The binder covers a patch of a DUF952 domain-containing protein from Alphaproteobacteria, a surface made of several loops and neighboring helical segments. The binder is a nanobody, numbered sequentially along its chain. Every structure and binding outcome here is computed, and none is measured.

Target sequence: MTAVFKILSLDDWADARRAGVVAPAPIDVKDGCIHLSAEDQVLETARLHFAGRDDLVAVEFAAEDFGDALKWEASRGGALFPHLYAPLPASKAIRARRLSRRISGRYELGEVVS

Starting nanobody: QVQLVESGGGSVQAGGSLRLSCVASGDTSILQGRGWFRQAPGKEREGVAALRTSDGSTYYADSVKGRFTVSLDNAKNTVYLQMNSLKPEDTALYYCAASLLNSKRLLDDDLYAYWGQGTQVTVSA

Computed backbone of the complex, before any changes:
């Protein structure tokens, strides 16, 4: 199983569970795919694009659940990032974990939330 | 959340016309694409026509080009499929669907988060 992650606010994750689908972020809408992170990418993504936020969760999914709709494509720095060309159902989430900020400002994965 | 309800299906003789309607309700401001799909018995569901809301681009299956037209009335939150010169092979259950992603590949049913229940179109020889 290959883990992929979506970073959301706590409120957006609660909304996704009620609606059944994760609402695409503005960049996801614009690019026509849902941007995800690999396990070794998620903390850097939080640092680069979500800095200063204390309301975040990383929601884990299995890449294998999406078949060919999940594509690994080059992004900044040349590394491959998982892009999902389909809706992201909340029911496929394996777990959601808080992204906690240390005093240094670095993110780490914290406690499991719903 | 978004609900989609199709209407306008029915029976018609070959060469005839029908207009399908799909009314969207709920948080329709988040929709980026509207599509029509169809499934005949024993066949896989296929994309028929779609419209991208960002620029109004339309997409058609080769089998319907020149005969079918998709359009959107934003004021009514309604997408239409005008079907002209109907053929028996157009007989199918027609679904409307809506996507949250601004994509050029809107005939791909994988992109669609919301689906209607379908409306039957039957074309007699």
């Amino acid at each position: 199983m290959t883990a992929v992650f979506k970073i959301l606010s706590l409120d957006d994750w609660a909304d996704a569970r009620r609606a059944g689908v994760v609402a695409p972020a503005p960049i996801d809408v614009k690019d026509g795919c849902i941007h995800l992170s690999a396990e070794d990418q998620v903390l850097e993504t939080a640092r680069l694009h979500f800095a200063g936020r204390d309301d975040l969760v990383a929601v884990e999914f299995a890449a294998e659940d999406f078949g060919d709709a999940l594509k690994w494509e080059a992004s900044r720095g040349g590394a491959l990032f998982p892009h999902l060309y389909a809706p992201l159902p909340a029911s496929k989430a394996i777990r959601a974990r808080r992204l906690s900020r240390r005093i240094s400002g670095r993110y780490e994965l914290g406690e499991v939330v719903s | 959340q978004v609900q989609l309800v199709e209407s306008g299906g029915g029976s018609v003789q070959a060469g005839g016309s029908l207009r399908l309607s799909c009314v969207a309700s709920g948080d329709t401001s988040i929709l980026q694409g509207r599509g029509w799909f169809r499934q005949a018995p024993g066949k896989e569901r296929e994309g028929v026509a779609a419209l991208r809301t960002s620029d109004g681009s339309t997409y058609y299956a080769d089998s319907v080009k020149g005969r079918f037209t998709v359009s959107l009335d934003n004021a009514k939150n309604t997408v239409y499929l005008q079907m002209n010169s109907l053929k028996p092979e157009d007989t199918a259950l027609y679904y409307c669907a809506a996507s949250l992603l601004n994509s050029k590949r809107l005939l791909d049913d994988d992109l669609y988060a919301y689906w209607g229940q379908g409306t039957q179109v039957t074309v007699s020889a």

The nanobody's CDR3 loop makes most of the starting contacts, lying against the target's V29 in a helix and P24, G32, C33, Y85 and P87 in loops. The nanobody's Q32, in CDR1, also meets V29, and its framework Q1 rests on the target's A19.

Mutations are always in the nanobody, in CDR3 unless noted. Each mutant is built from and compared with the current lead, the best design so far.

## Asparagine at 100

The nanobody's L100 rests against the target's P24. With L to N at position 100, is predicted binding increased, decreased or unchanged?

Decreased, and sharply. No reliable binding pose emerges. A proline ring offers a nonpolar surface, which probably suits leucine better than a polar amide.

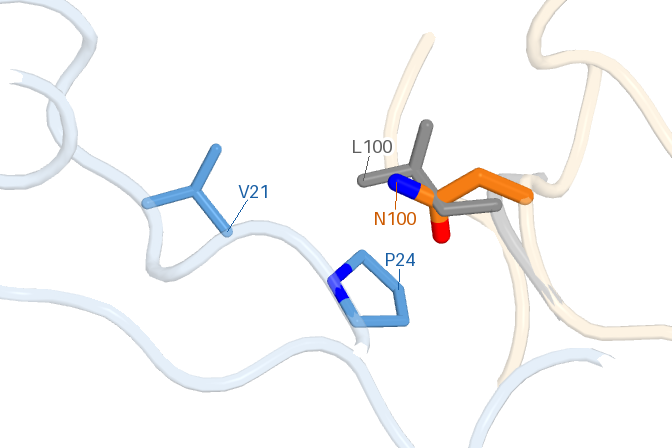
L to N at position 100 near the target's V21 and P24, with the old side chain gray, the new one orange and target residues blue. Here and below, any dashes link polar atoms that lie close in one sampled model; the description keeps to bonds found in a majority of the models.

## Tyrosine at 101

L101 nestles against the target's P24, G32 and C33. What does L to Y at position 101 do to the modelled interaction?

It loosens it greatly, leaving the nanobody without a convincing placement. A rigid ring with a hydroxyl may fit this spot less well than leucine's branched hydrocarbon.

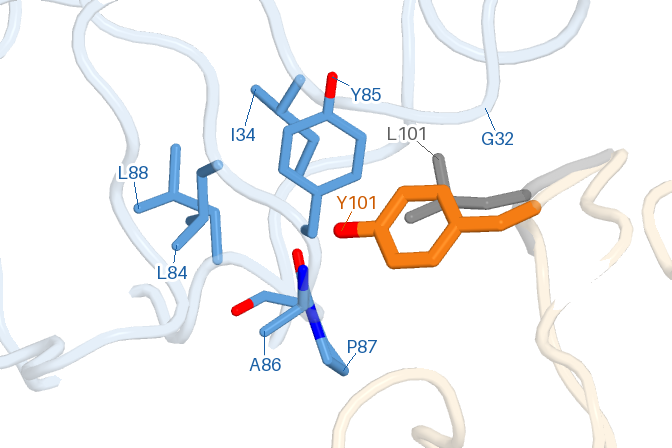
L to Y at position 101, overlaid on the earlier pose, near the target's G32, I34 and A86.

## Positions 101 and 111

L101 meets the target's P24, G32 and C33, while L111 leans on its Y85. How does a mutant with L to T at position 101 and L to V at position 111 compare with the current lead?

It falls far behind in predicted binding and has no dependable pose. Both side chains shrink, possibly costing nonpolar contact, but this pair alone cannot show which matters.

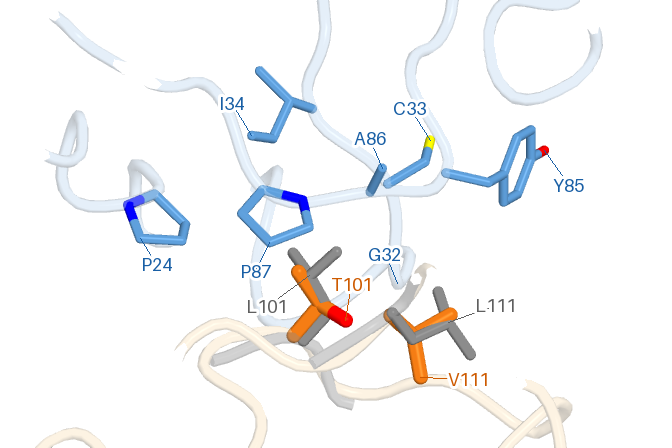
L to T at position 101 and L to V at position 111, overlaid on the earlier pose, near the target's P24, C33 and Y85.

## Phenylalanine at 111

Is L to F at position 111, replacing the leucine that lies against the target's Y85, bad news for predicted binding?

Yes, very bad news. The complex cannot be modelled with confidence. Aromatic rings often pair well, but there may be too little room beside Y85 for another.

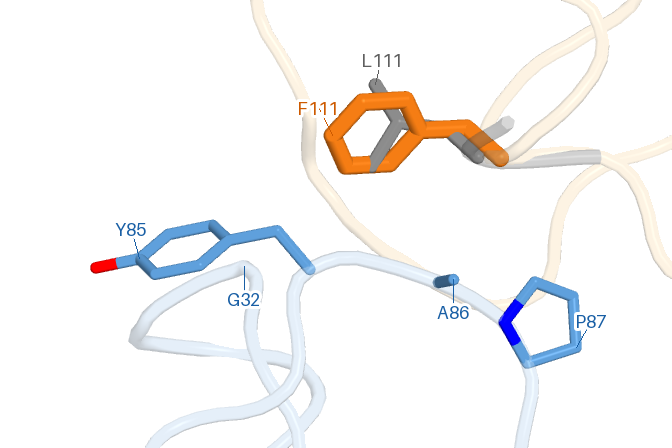
L to F at position 111 beside the target's Y85, A86 and P87.

## Glutamine at 103

S103 only grazes the target's G32. Would S to Q at position 103 give a better binder?

No, a worse one is predicted. Glutamine presses against G32 and hydrogen-bonds to its backbone, and the nanobody's L101 reaches the target's A86. However, the nanobody's N102 loses its backbone hydrogen bond and packing with the target's V29, and L111 leaves Y85. The longer side chain seems to gain its contacts by displacing its neighbors.

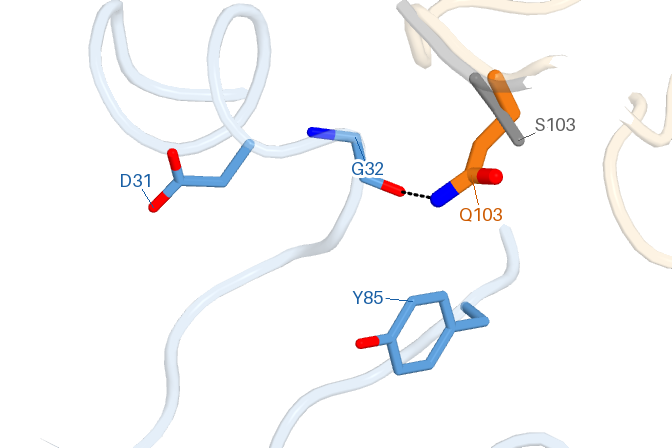
S to Q at position 103 near the target's D31, G32 and Y85.

## Valine at 111

L111 sits against the target's Y85. Does L to V at position 111, by itself, raise predicted binding, lower it or leave it unchanged?

It raises it, and this mutant becomes the current lead. Valine just brushes the target's Y85, A86 and P87. Since phenylalanine fares poorly here, a smaller side chain may let the loop settle more comfortably. Suspicion for the earlier double mutant now falls on T101.

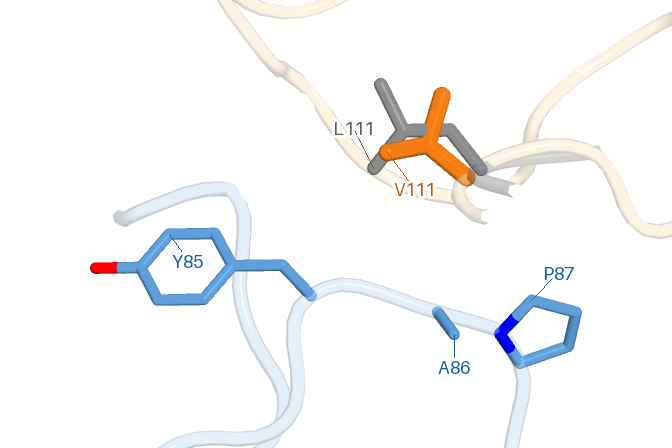
L to V at position 111 beside the target's Y85, A86 and P87.

## Positions 103 and 112

S103 lightly touches the target's G32, and Y112 skims its P87. What happens to the modelled interaction with S to R at position 103 and Y to V at position 112?

It weakens greatly, with no trustworthy pose. Arginine could crowd the loop, as glutamine seems to, or losing the tyrosine could unsettle it. The two effects cannot be separated.

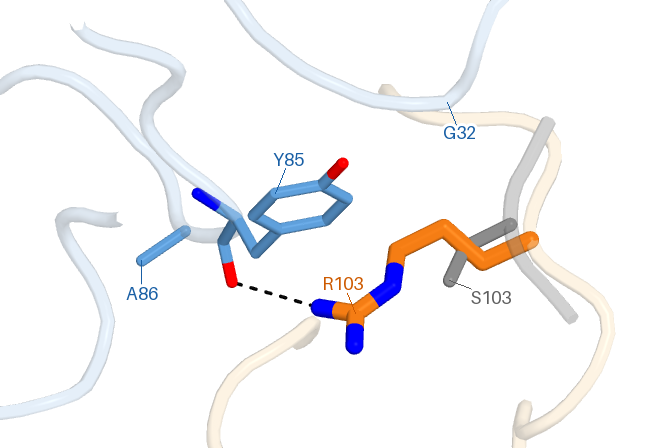
S to R at position 103 near the target's G32, Y85 and A86.

## Arginine at 112

Y112 has only a glancing contact with the target's P87. Where does Y to R at position 112 stand against the current lead?

Far behind in predicted binding, and without a settled pose. So faint a contact hardly explains the loss. The ring may instead support the shape of CDR3.

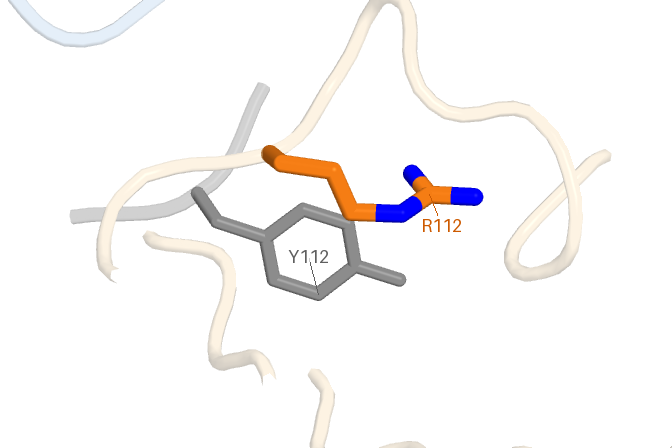
Y to R at position 112, with no target residue close enough to draw.

## Serine at 105

In the current lead, R105 lies on the target's Y85 and close to its K71, another positive charge. Is R to S at position 105 expected to hurt binding?

Yes, badly, and no credible pose is found. Removing the repulsion is evidently not enough. Serine may give up the Y85 contact while offering nothing in return.

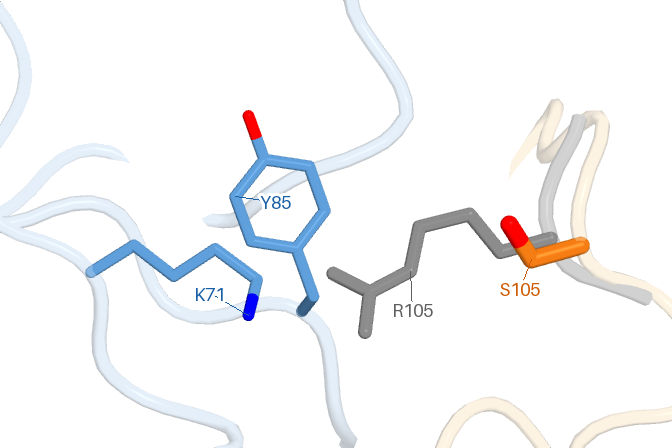
R to S at position 105 near the target's K71 and Y85.

## Isoleucine at 113

A113 fits against the target's P87. Would A to I at position 113 be worth ordering as a better binder?

No, it is predicted to be much worse, with no secure placement on the target. Alanine's methyl group may already fill the space beside the proline.

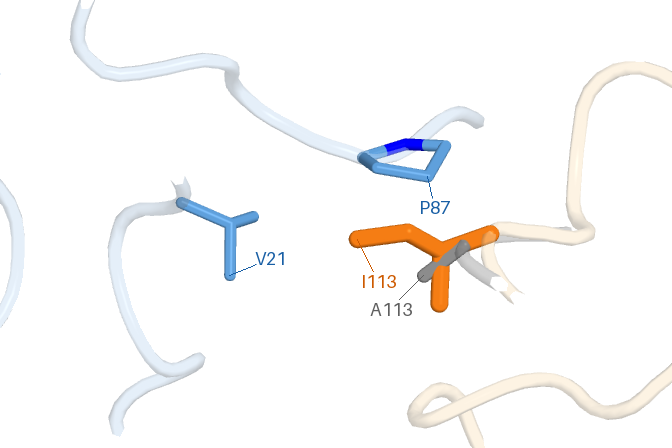
A to I at position 113 near the target's V21 and P87.

## Positions 102 and 110

N102 lies against the target's V29, and their backbones share a hydrogen bond. D110 rests on the target's A69. With N to D at position 102 and D to R at position 110, does predicted binding rise, fall or hold?

It rises, and both mutations enter the current lead. D102 keeps the backbone bond but not the packing, while R110 trades the A69 contact for a salt bridge with the target's D68. That charge pairing is a plausible reason, though neither mutation is tested alone.

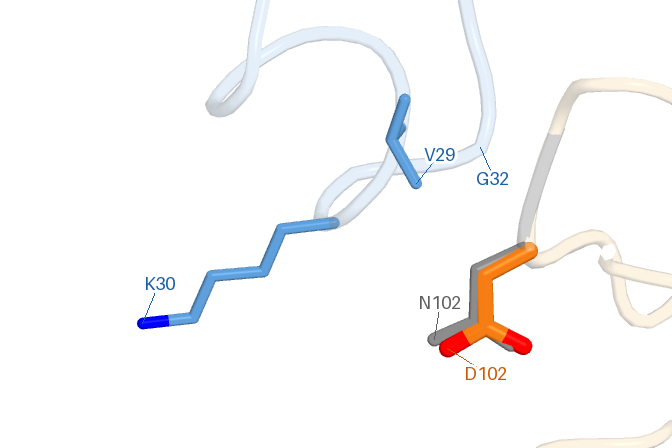
N to D at position 102 near the target's V29, K30 and G32.

## Threonine at 101

L101 now touches the target's A86 as well as P24, G32 and C33. What does L to T at position 101 alone do to the modelled interaction?

It loosens it severely, and no reliable pose remains. Threonine is probably too short and polar to span these residues, which would also account for the earlier double mutant containing it.

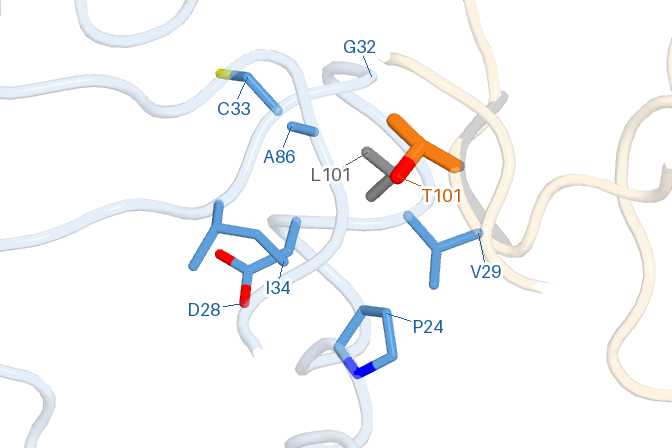
L to T at position 101, overlaid on the earlier pose, near the target's P24, G32, C33 and A86.

## Tyrosine at 101 alongside D102

L101 contacts the target's P24, G32, C33 and A86. With D102, R110 and V111 in place, how does L to Y at position 101 stack up against the current lead?

Far behind in predicted binding, again with no convincing pose. Since smaller and larger replacements both lose, this spot appears to select for leucine's shape.

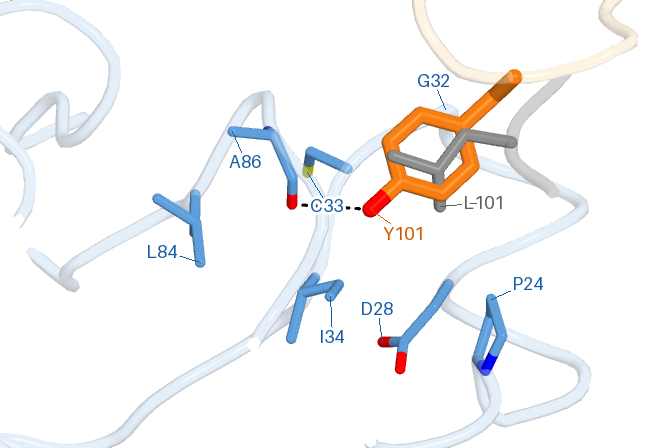
L to Y at position 101 near the target's P24, G32, C33 and A86.

## Threonine at 102

D102 shares a backbone hydrogen bond with the target's V29. Is D to T at position 102 bad news for predicted binding?

Yes, and the loss is large. Threonine keeps that bond and adds another to the V29 backbone, but the nanobody's L101 lets go of the target's A86. These contacts do not explain so large a drop. Aspartate's charge may matter, with the target's K30 nearby.

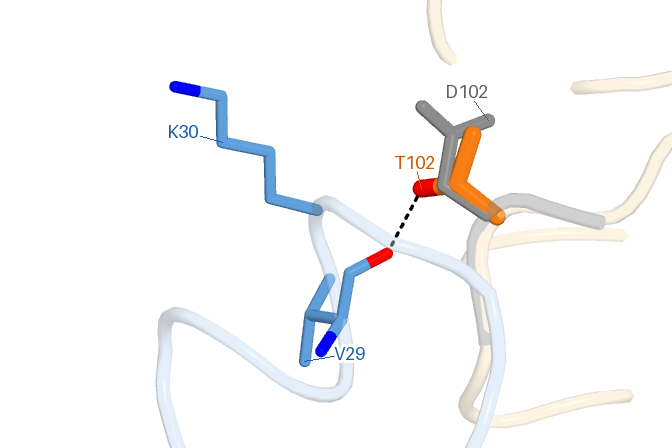
D to T at position 102 beside the target's V29 and K30.

## Positions 102 and 109

D102 bonds to the target's V29 through its backbone, whereas D109 has no lasting target contact. Would D to L at position 102 with D to G at position 109 make a better binder?

No, the prediction is for a worse one. Leucine retains the bond and settles against V29, and glycine stays clear of the target. Meanwhile L101 loses the target's A86, and R105 loses its Y85. Lost negative charge or a floppier loop could be responsible, and neither mutation can be singled out.

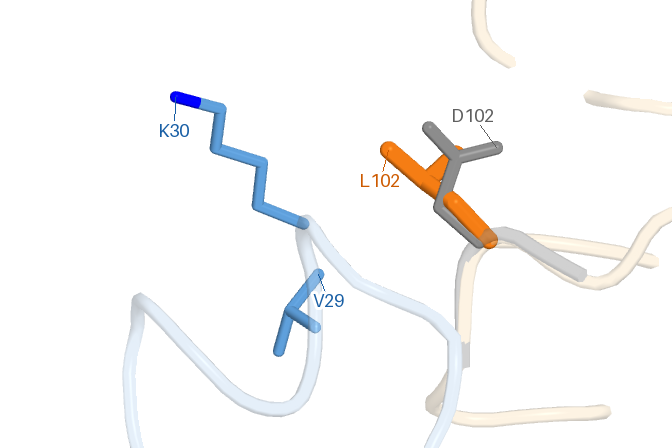
D to L at position 102 beside the target's V29 and K30.

## Tryptophan at 111

V111 brushes the target's Y85, A86 and P87. Does V to W at position 111 increase predicted binding, decrease it or leave it alone?

It decreases it sharply. The nanobody adopts a different pose, with tryptophan against the target's V21 and P24. As with phenylalanine, the original site seems too tight for a ring.

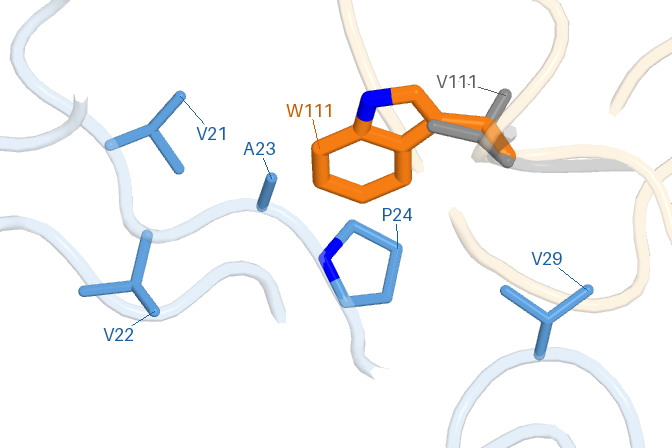
V to W at position 111, with the old binder overlaid on the new pose, near the target's V21 and P24.

## Aspartate at 105

R105 rests on the target's Y85, near the like charge of K71. How does R to D at position 105 affect the modelled interaction?

It tightens it, making this mutant the current lead. Aspartate holds no steady target contact, and the nanobody's L101 loses A86. Serine also removes the repulsion yet fares poorly, so the negative charge itself may help at a distance from K71. That comparison is tentative, because the serine mutant lacks D102 and R110.

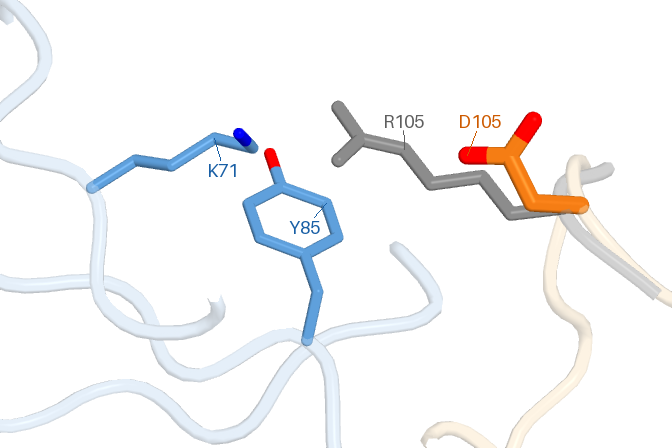
R to D at position 105 near the target's K71 and Y85.

## Serine at 30

The nanobody's I30, in CDR1, makes no persistent contact with the target. How does I to S at position 30 compare with the current lead?

It trails far behind in predicted binding, lacking a dependable pose. Target contacts offer no explanation. Isoleucine may brace the nanobody's own loops.

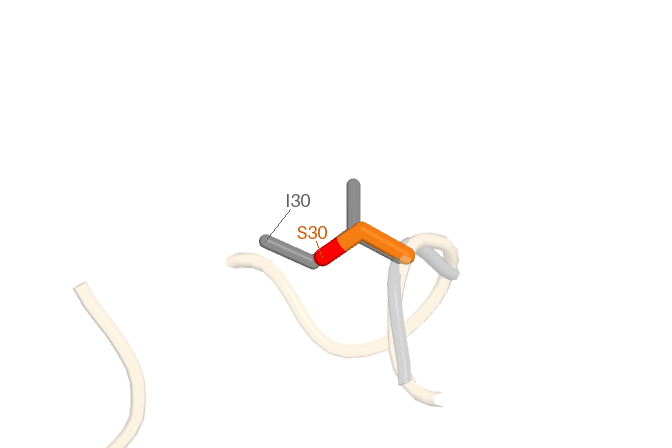
I to S at position 30, overlaid on the earlier pose, with no target residue close enough to draw.

## Tyrosine at 101 alongside D105

L101 now lies against the target's P24, D28, G32 and C33. With D105 present, is L to Y at position 101 expected to harm binding?

Yes, greatly. Tyrosine keeps P24, G32 and C33, loses D28, reaches I34 and A86, and hydrogen-bonds to the A86 backbone. The nanobody's D102 also comes to rest on the target's V29. These contacts do not explain the loss, but it agrees with both earlier tyrosine mutants.

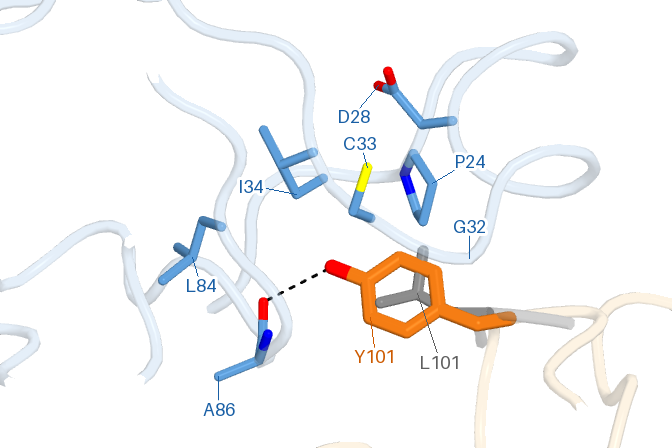
L to Y at position 101 near the target's P24, G32, C33, I34 and A86.

## What this target wants

The best design carries N to D at position 102, R to D at position 105, D to R at position 110 and L to V at position 111. Its modelled interface is confident, and its predicted binding is far better than the starting nanobody's.

Final nanobody: QVQLVESGGGSVQAGGSLRLSCVASGDTSILQGRGWFRQAPGKEREGVAALRTSDGSTYYADSVKGRFTVSLDNAKNTVYLQMNSLKPEDTALYYCAASLLDSKDLLDDRVYAYWGQGTQVTVSA

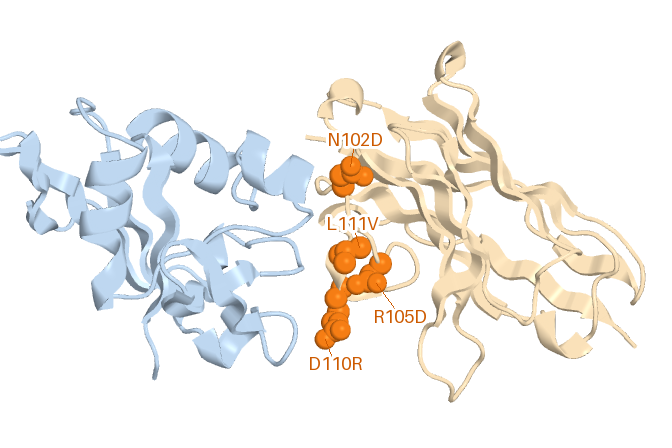
The final complex, with the target pale blue, the nanobody pale orange and side chains that differ from the start as orange spheres.

The predictions favor closely fitting nonpolar side chains in CDR3: leucine at 100 on the target's P24, leucine at 101 against P24, D28, G32 and C33, alanine at 113 on P87, and a compact valine at 111. The nanobody's Q1 and Q32 retain their contacts with the target's A19 and V29, though neither is varied.

Around this core, the predictions favor aspartate at 105, near the target's K71, and the combination of aspartate at 102, backbone-bonded to V29, with arginine at 110, paired with D68.

They also favor keeping the nanobody's I30, S103 and Y112, despite little or no target contact. They disfavor small polar replacements at 100 and 101, aromatic rings at 101 and 111, and extra bulk at 103 and 113. An added hydrogen bond is no guarantee here, since the mutants that gain one at 101, 102 or 103 are all predicted to bind worse.